Student: The target is a bacterial protein annotated as an addiction module antitoxin. Its sequence is: MAKYKISFKKSVGKDFKSIPKKDVPKILQKIESLADNPRAEGCIKLSGLDNYRIRQGLYRIIYEIRDAVLIINVIKVAHRSSVYKNN

The starting antibody Fv is: VH: EVQLVQSGAEVKKPGESLKISCKGSGYTGGIQGTGWVRQMPGKGLEWMGVIITGVDVTRYSPSFQGQVTISADKSISTAYLQWSSLKASDTAMYYCARISLFPRFVRDSSDVEVWGKGTTVTVSS VL: QSVLTQPPSASGTPGQRVTISCSGSSSIIGSNDIYWYQQLPGTAPKLFIYRDNERPSGVPDRFSGSKSGTSASLAISGLRSEDEADYYCAALDENKLLMVFGTGTKVTVL

The two are predicted to dock like this:
């Protein structure tokens, strides 16, 4: 199985500023695990885009899988209660 | 592949500010951080803290919390270590290292870590 | 906060086996991956062991790591004069995203 590289959309840095310090390491571990299995159990493909969602605790991780170049691009990380804020 | 280039030696007086840099590119995957390590003359290695690539998350060892600032500029692949007011006790060699934060996910030993050659900081009156 | 304690020195003659201990709490040693570094005089540390017992490419197989309970160990078999260096253990706490270095051991080849 090919290993994917992890990248982050610029805005994700801001997402992490609002996440409690104790929750950050587990979220990063979940993101890292996608490099070995981008379509792991529990991921949901989002309609209209080539984007996926997976959970870590009460957080949602939204990411794009770029199979041709073997990249996982993390787009957003948010607490489930704040994921639906209008942008 | 990845090469860390640290800024040059510094000679400073107590009370002066200082910002030293660590530049690296060519990351090969996984979540990595740029860590800073102090080695005072004749002493051992001390982990100061880390900034995580791409997300600007920082973590400081307790004895360095509030004593230094670790930051990064992603656009030029550079991490920084900064003092607002140097003390004579800051005299040391400072290394940067890019490390894998979750080594159980490492597949290639070349992705584990890489070190800079160090920056000597001398603080004296 | 956590302390990893090493003997300040160790020595051997060429060809012998030297073992360096790294002692800590069961929480720091047992719960975290252990790293070992060699530091030659005037140079940056070089990774010799990661994940308790794995060697990066280019590190001789005469260097080996092990871990048991509250202790980790680096063994150098077939000791050579170029092995004379300082050796540090370290633990990477993935939950705090912090590394802790041991106190260091100076290895002398007699």
């Amino acid at each position: 199985m090919a290993k994917y590289k992890i990248s982050f959309k610029k805005s994700v840095g801001k997402d992490f500023k609002s996440i409690p310090k104790k929750d950050v390491p587990k979220i990063l571990q979940k993101i890292e695990s996608l490099a070995d299995n981008p379509r792991a159990e529990g991921c949901i493909k989002l309609s209209g885009l080539d984007n996926y969602r997976i959970r870590q605790g009460l957080y949602r991780i939204i990411y794009e899988i770029r199979d041709a170049v073997l990249i996982i691009n993390v787009i957003k990380v948010a607490h489930r209660s704040s994921v639906y804020k209008n942008n | 592949e990845v090469q860390l280039v640290q800024s040059g030696a510094e000679v400073k007086k107590p009370g002066e500010s200082l910002k030293i840099s660590c530049k690296g590119s060519g990351y090969t995957g996984g979540i990595q951080g740029t860590g800073w390590v102090r080695q005072m003359p004749g002493k051992g290695l001390e982990w100061m803290g880390v900034i995580i690539t791409g997300v600007d998350v920082t973590r400081y060892s307790p004895s360095f919390q509030g004593q230094v600032t670790i930051s990064a500029d992603k656009s030029i692949s550079t991490a920084y270590l900064q003092w607002s007011s140097l003390k004579a006790s800051d005299t040391a060699m400072y290394y940067c290292a890019r490390i894998s934060l979750f080594p159980r996910f490492v597949r290639d030993s070349s992705d584990v870590e890489v070190w800079g050659k160090g920056t000597t900081v001398t603080v004296s009156s | 906060q956590s302390v990893l304690t090493q003997p300040p020195s160790a020595s051997g003659t060429p060809g012998q086996r030297v073992t360096i201990s790294c002692s800590g709490s069961s929480s720091i040693i047992g719960s975290n991956d252990i790293y070992w570094y060699q530091q030659l005089p005037g140079t940056a540390p070089k990774l010799f062991i990661y994940r308790d017992n794995e060697r990066p490419s280019g590190v001789p197989d005469r260097f080996s790591g092990s871990k048991s309970g509250t202790s980790a160990s680096l063994a150098i078999s077939g000791l050579r004069s170029e092995d004379e260096a300082d050796y540090y253990c370290a633990a990477l706490d993935e939950n705090k995203l912090l590394m802790v270095f041991g106190t260091g051991t100076k290895v002398t080849v007699l």

Where does it sit?

Tutor: On a helical face and the neighboring N-terminal segment. All structures and binding effects here are computed, not measured. Binder residues carry H: or L: for heavy or light chain, target residues have no prefix, and numbering is sequential along each chain. Each candidate is compared with the reference, the best design so far.

Student: How would binding shift with histidine in place of H:Arg104, in CDR-H3?

Tutor: It is predicted to weaken. Arginine hydrogen-bonds to Gln29, while the shorter histidine makes no lasting contact, though H:Phe105 now reaches Gln29.

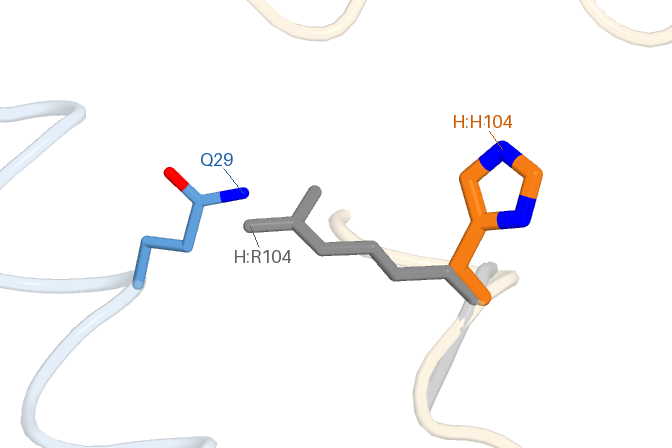
Histidine in place of H:Arg104 near Gln29, with the old side chain gray, the new one orange and target residues blue. In every panel, a dashed line is a polar contact in that particular model; a bond that most other predictions lack is treated as absent in the text.

Student: How would you classify tyrosine in place of H:Phe102, in CDR-H3, with isoleucine in place of L:Leu97, in CDR-L3?

Tutor: Strongly affinity-reducing, by prediction. The phenylalanine lies against Leu28, Gln29 and Glu32, and the leucine against Pro25. The candidate has no reliable pose, so contacts cannot explain the loss.

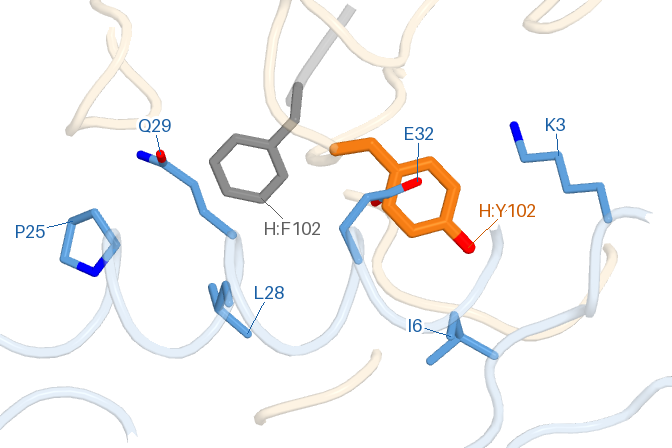
Tyrosine in place of H:Phe102, overlaid on the reference pose near Leu28, Gln29 and Glu32.

Student: Would you expect lysine in place of H:Arg104 to help?

Tutor: Yes, it should help, and this becomes the reference. Lysine rests against Gln29 instead of hydrogen-bonding to it, and H:Phe105 also gains that contact. A long, flexible, positive side chain may suit this spot better than histidine's ring.

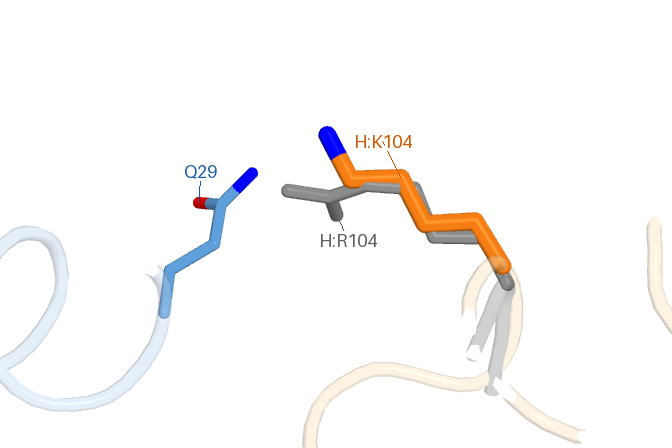
Lysine in place of H:Arg104 near Gln29.

Student: Is phenylalanine in place of H:Thr53, in CDR-H2, with leucine in place of H:Phe102 likely to hurt?

Tutor: Yes, the predicted harm is large, and no dependable pose emerges. The threonine only grazes Phe8. A ring there might crowd the site, or leucine might cover the helix poorly.

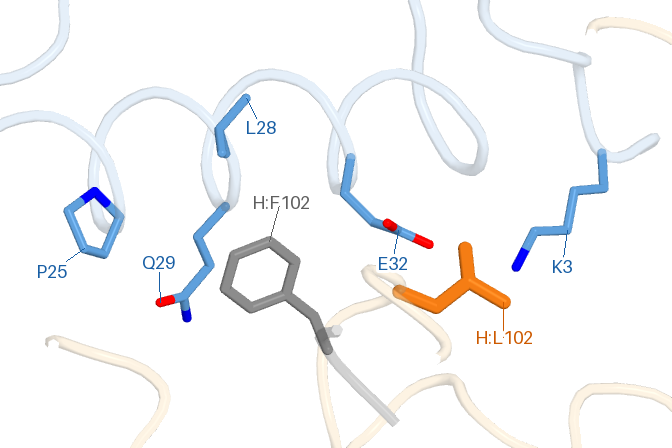
Leucine in place of H:Phe102, overlaid on the reference pose near Leu28, Gln29 and Glu32.

Student: How would binding shift with arginine in place of H:Gly30, in CDR-H1?

Tutor: It is not predicted to shift, so the reference stays. Glycine just brushes Glu32. Arginine forms salt bridges with Glu32 and Asp36, and H:Gly29 gains a backbone hydrogen bond to Ile6. Repulsion from nearby Lys3 and the loss of H:Lys104's contact with Gln29 may offset these gains.

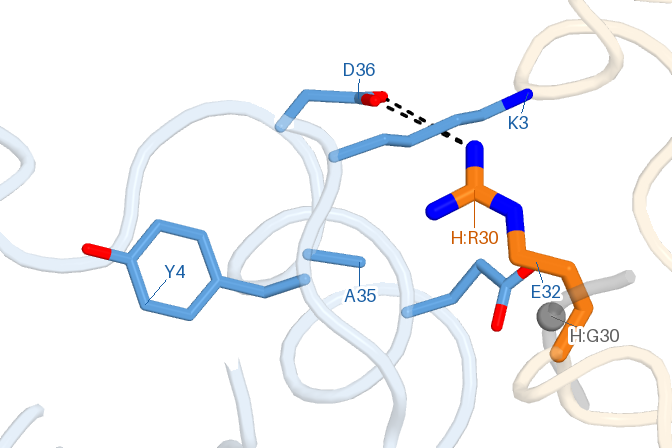
Arginine in place of H:Gly30 near Lys3, Glu32 and Asp36.

Student: Classify valine in place of H:Gly54, in CDR-H2, with histidine in place of H:Lys104.

Tutor: Affinity-reducing, as modelled. Valine meets Phe8, which glycine hardly reaches, and H:Val55 gains Leu28, but position 104 loses Gln29. Histidine's earlier result makes it the likelier cause, though valine is not tested alone.

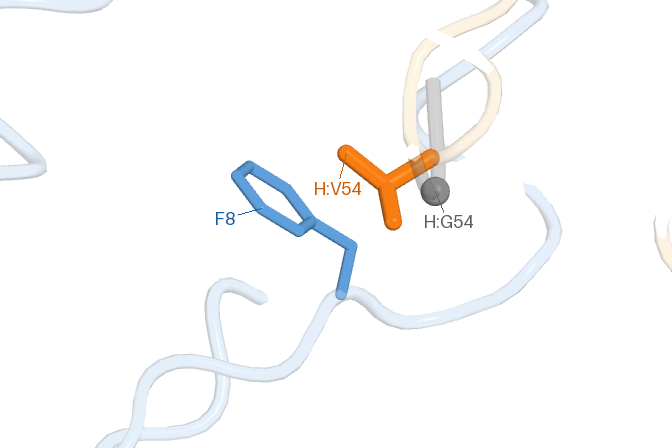
Valine in place of H:Gly54 near Phe8.

Student: Would phenylalanine in place of H:Val57, in CDR-H2, with tyrosine in place of H:Phe102 help?

Tutor: No, it should hinder engagement greatly. Position 57 keeps Val24 but trades Phe16 for Lys21. Tyrosine retains the old contacts and hydrogen-bonds to the backbone of Pro25 and Gln29. However, H:Arg59 no longer lies against Lys21, and H:Lys104 and H:Phe105 leave Gln29. The new bonds may come at the expense of overall fit.

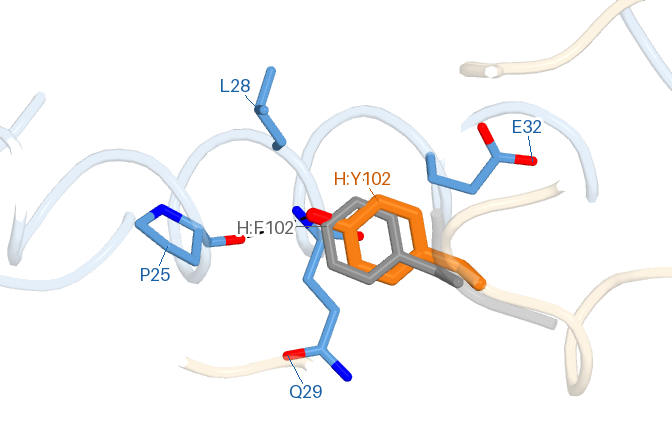
Tyrosine in place of H:Phe102 near Pro25, Leu28, Gln29 and Glu32.

Student: Would lysine in place of H:Ile31, in CDR-H1, with serine in place of H:Phe105, in CDR-H3, hurt?

Tutor: Yes, severely in the prediction, with no trustworthy pose. The isoleucine nestles against Phe8, Leu28, Ile31 and Glu32, and the phenylalanine covers Gln29, Glu32 and Ser33. Burying a charge or removing the ring could each be costly.

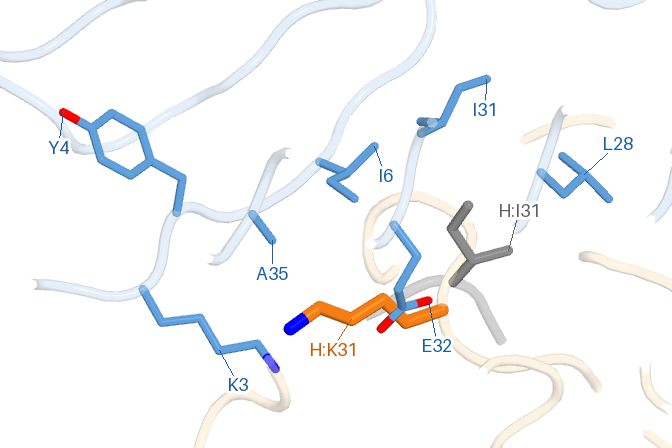
Lysine in place of H:Ile31, overlaid on the reference pose near Leu28, Ile31 and Glu32.

Student: How would binding shift with leucine in place of H:Phe105 and tyrosine in place of H:Arg107, both in CDR-H3?

Tutor: It is expected to weaken sharply, and the pose is uncertain. The arginine forms a salt bridge with Asp36 and hydrogen-bonds to Met1's backbone. Tyrosine cannot supply that charge, but the ring at 105 goes too, so the cause is unresolved.

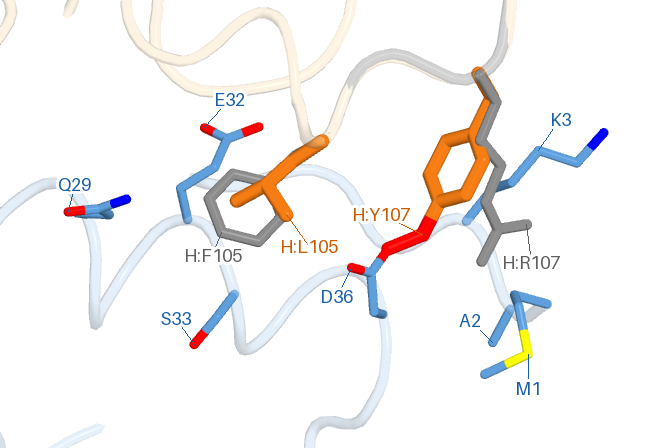
Leucine in place of H:Phe105 and tyrosine in place of H:Arg107, with Lys3, Glu32, Ser33 and Asp36.

Student: Classify tryptophan in place of H:Thr28, in CDR-H1, with arginine in place of H:Phe102.

Tutor: Strongly affinity-reducing in the model, without a credible pose. The threonine has no stable contact to lose. Arginine may be a poor partner for nonpolar Leu28, although tryptophan's bulk could also interfere.

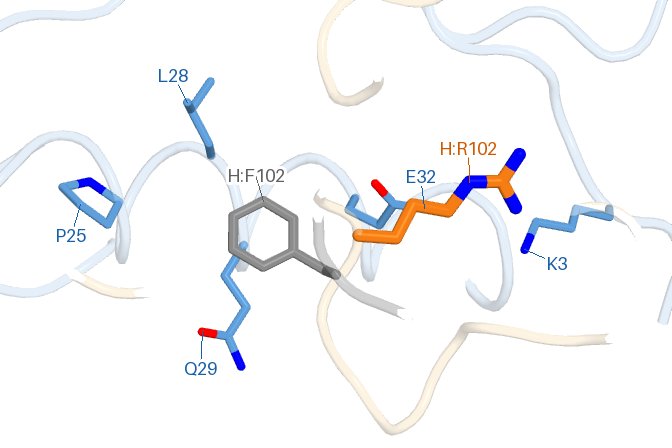
Arginine in place of H:Phe102, overlaid on the reference pose near Leu28, Gln29 and Glu32.

Student: Would you expect threonine in place of H:Arg59, in CDR-H2, with methionine in place of L:Leu97 to help?

Tutor: No, predicted engagement seems unaffected, and neither is kept. Threonine gives up arginine's hydrogen bond to Lys21's backbone, while H:Thr58 gains a backbone bond to that residue. Methionine adds Val24 to Pro25, H:Phe102 reaches Pro25, and H:Lys104 loses Gln29. These exchanges may cancel.

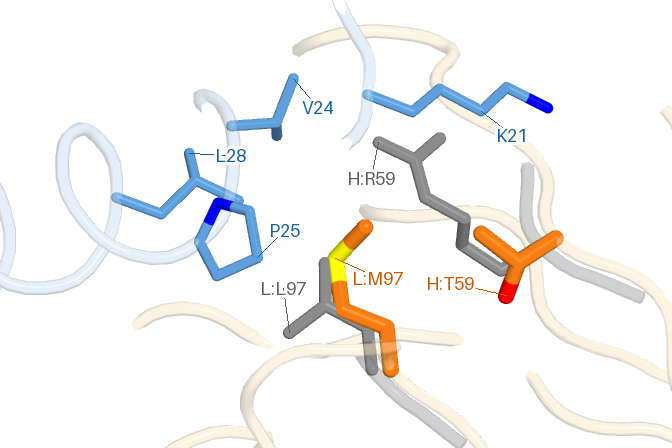
Methionine in place of L:Leu97 and threonine in place of H:Arg59, near Lys21, Val24 and Pro25.

Student: Is alanine in place of H:Gly54 with phenylalanine in place of L:Leu97 likely to hurt?

Tutor: No, it should actually help, and both enter the reference. Alanine's methyl meets Phe8, the ring spans Pro25 and Leu28, and H:Val55 gains Leu28. Fuller coverage of this hydrophobic patch probably explains it, though neither change can be credited alone.

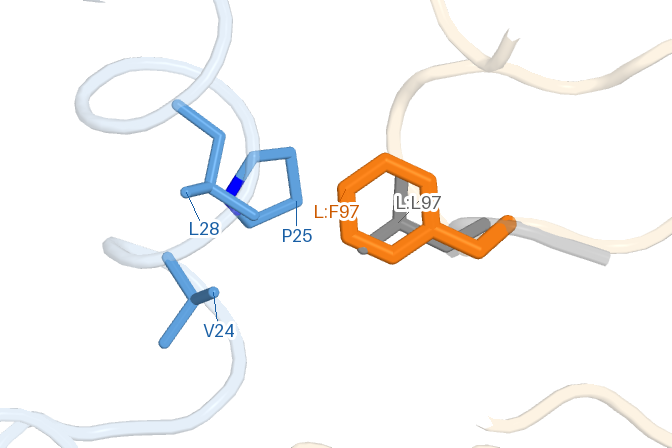
Phenylalanine in place of L:Leu97 near Val24, Pro25 and Leu28.

Student: How would binding shift with tyrosine in place of H:Phe105?

Tutor: It is predicted to hold steady, so phenylalanine stays. Tyrosine loses Gln29 but still covers Glu32 and Ser33 and keeps the backbone hydrogen bond to Lys3. This polar surface seems to accommodate a hydroxyl.

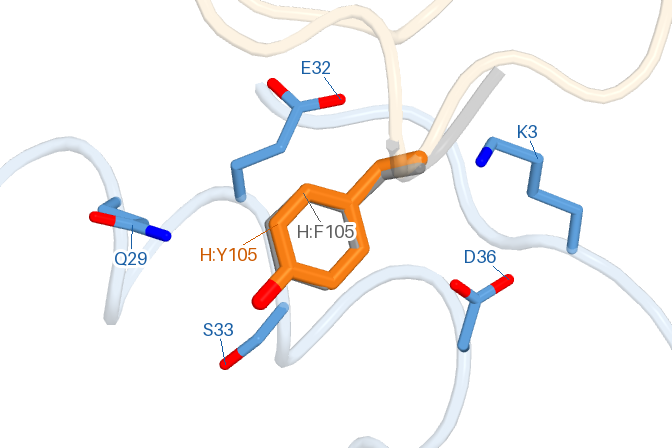
Tyrosine in place of H:Phe105 near Lys3, Gln29, Glu32 and Ser33.

Student: Classify tryptophan in place of H:Phe102.

Tutor: Neutral, by prediction, and not adopted. It covers Leu28, Gln29 and Glu32 as before, so a larger ring apparently fits without adding anything.

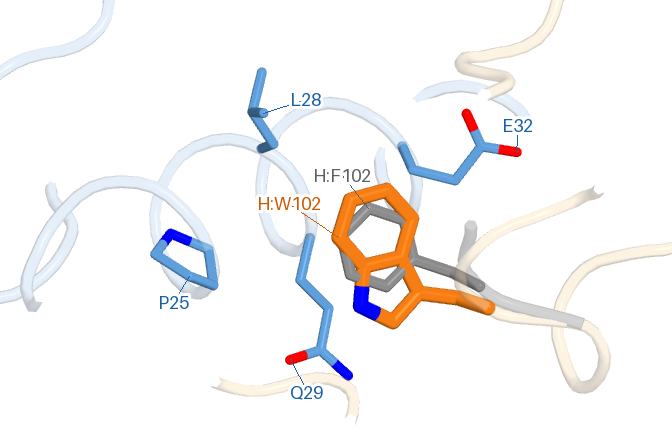
Tryptophan in place of H:Phe102 near Leu28, Gln29 and Glu32.

Student: Would threonine in place of H:Val55, in CDR-H2, help?

Tutor: No, it should hinder engagement greatly. Valine touches Phe8, Phe16 and Leu28, whereas threonine keeps only Phe16, though H:Ile52 picks up Leu28. Their shapes are similar, so the likely problem is a hydroxyl among nonpolar side chains.

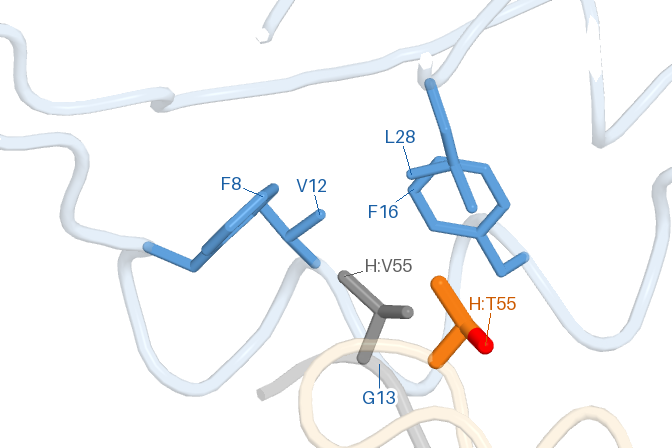
Threonine in place of H:Val55 near Phe8, Phe16 and Leu28.

Student: Is valine in place of H:Ile31 likely to hurt?

Tutor: No, the predicted interaction stays about the same, and isoleucine remains. Valine loses side-chain contact with Phe8, Ile31 and Glu32, but keeps Leu28 and the backbone hydrogen bond to Glu32, which may be what matters most.

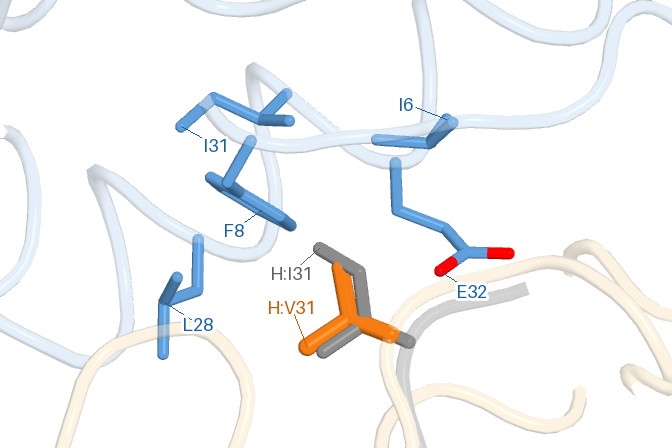
Valine in place of H:Ile31 near Phe8, Leu28, Ile31 and Glu32.

Student: Which design is best overall?

Tutor: The one carrying H:Ala54, H:Lys104 and L:Phe97. It has a confidently modelled interface and is predicted to be far better than the start. Its sequence is: VH: EVQLVQSGAEVKKPGESLKISCKGSGYTGGIQGTGWVRQMPGKGLEWMGVIITAVDVTRYSPSFQGQVTISADKSISTAYLQWSSLKASDTAMYYCARISLFPKFVRDSSDVEVWGKGTTVTVSS VL: QSVLTQPPSASGTPGQRVTISCSGSSSIIGSNDIYWYQQLPGTAPKLFIYRDNERPSGVPDRFSGSKSGTSASLAISGLRSEDEADYYCAALDENKFLMVFGTGTKVTVL

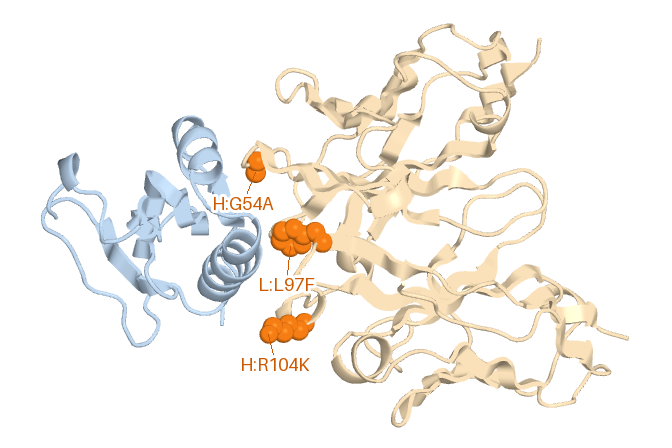
The final complex, with the target pale blue, the binder pale orange and changed side chains as orange spheres.

Student: What does this target want from a binder?

Tutor: The predictions favor nonpolar coverage of Phe8, Phe16, Val24, Pro25 and Leu28. That means valine at H:55, isoleucine or valine at H:31, and alanine at H:54 together with phenylalanine at L:97. Along the helix, they favor phenylalanine or tryptophan at H:102, lysine at H:104 beside Gln29, and phenylalanine or tyrosine at H:105. H:Val57 and H:Arg107, which pairs with Asp36, look worth keeping, though neither is changed alone.

They disfavor threonine at H:55 and histidine at H:104. Tyrosine, leucine or arginine at H:102, lysine at H:31 and nonaromatic residues at H:105 also look risky, but appear only alongside other changes. Extra salt bridges or hydrogen bonds do not guarantee a predicted gain.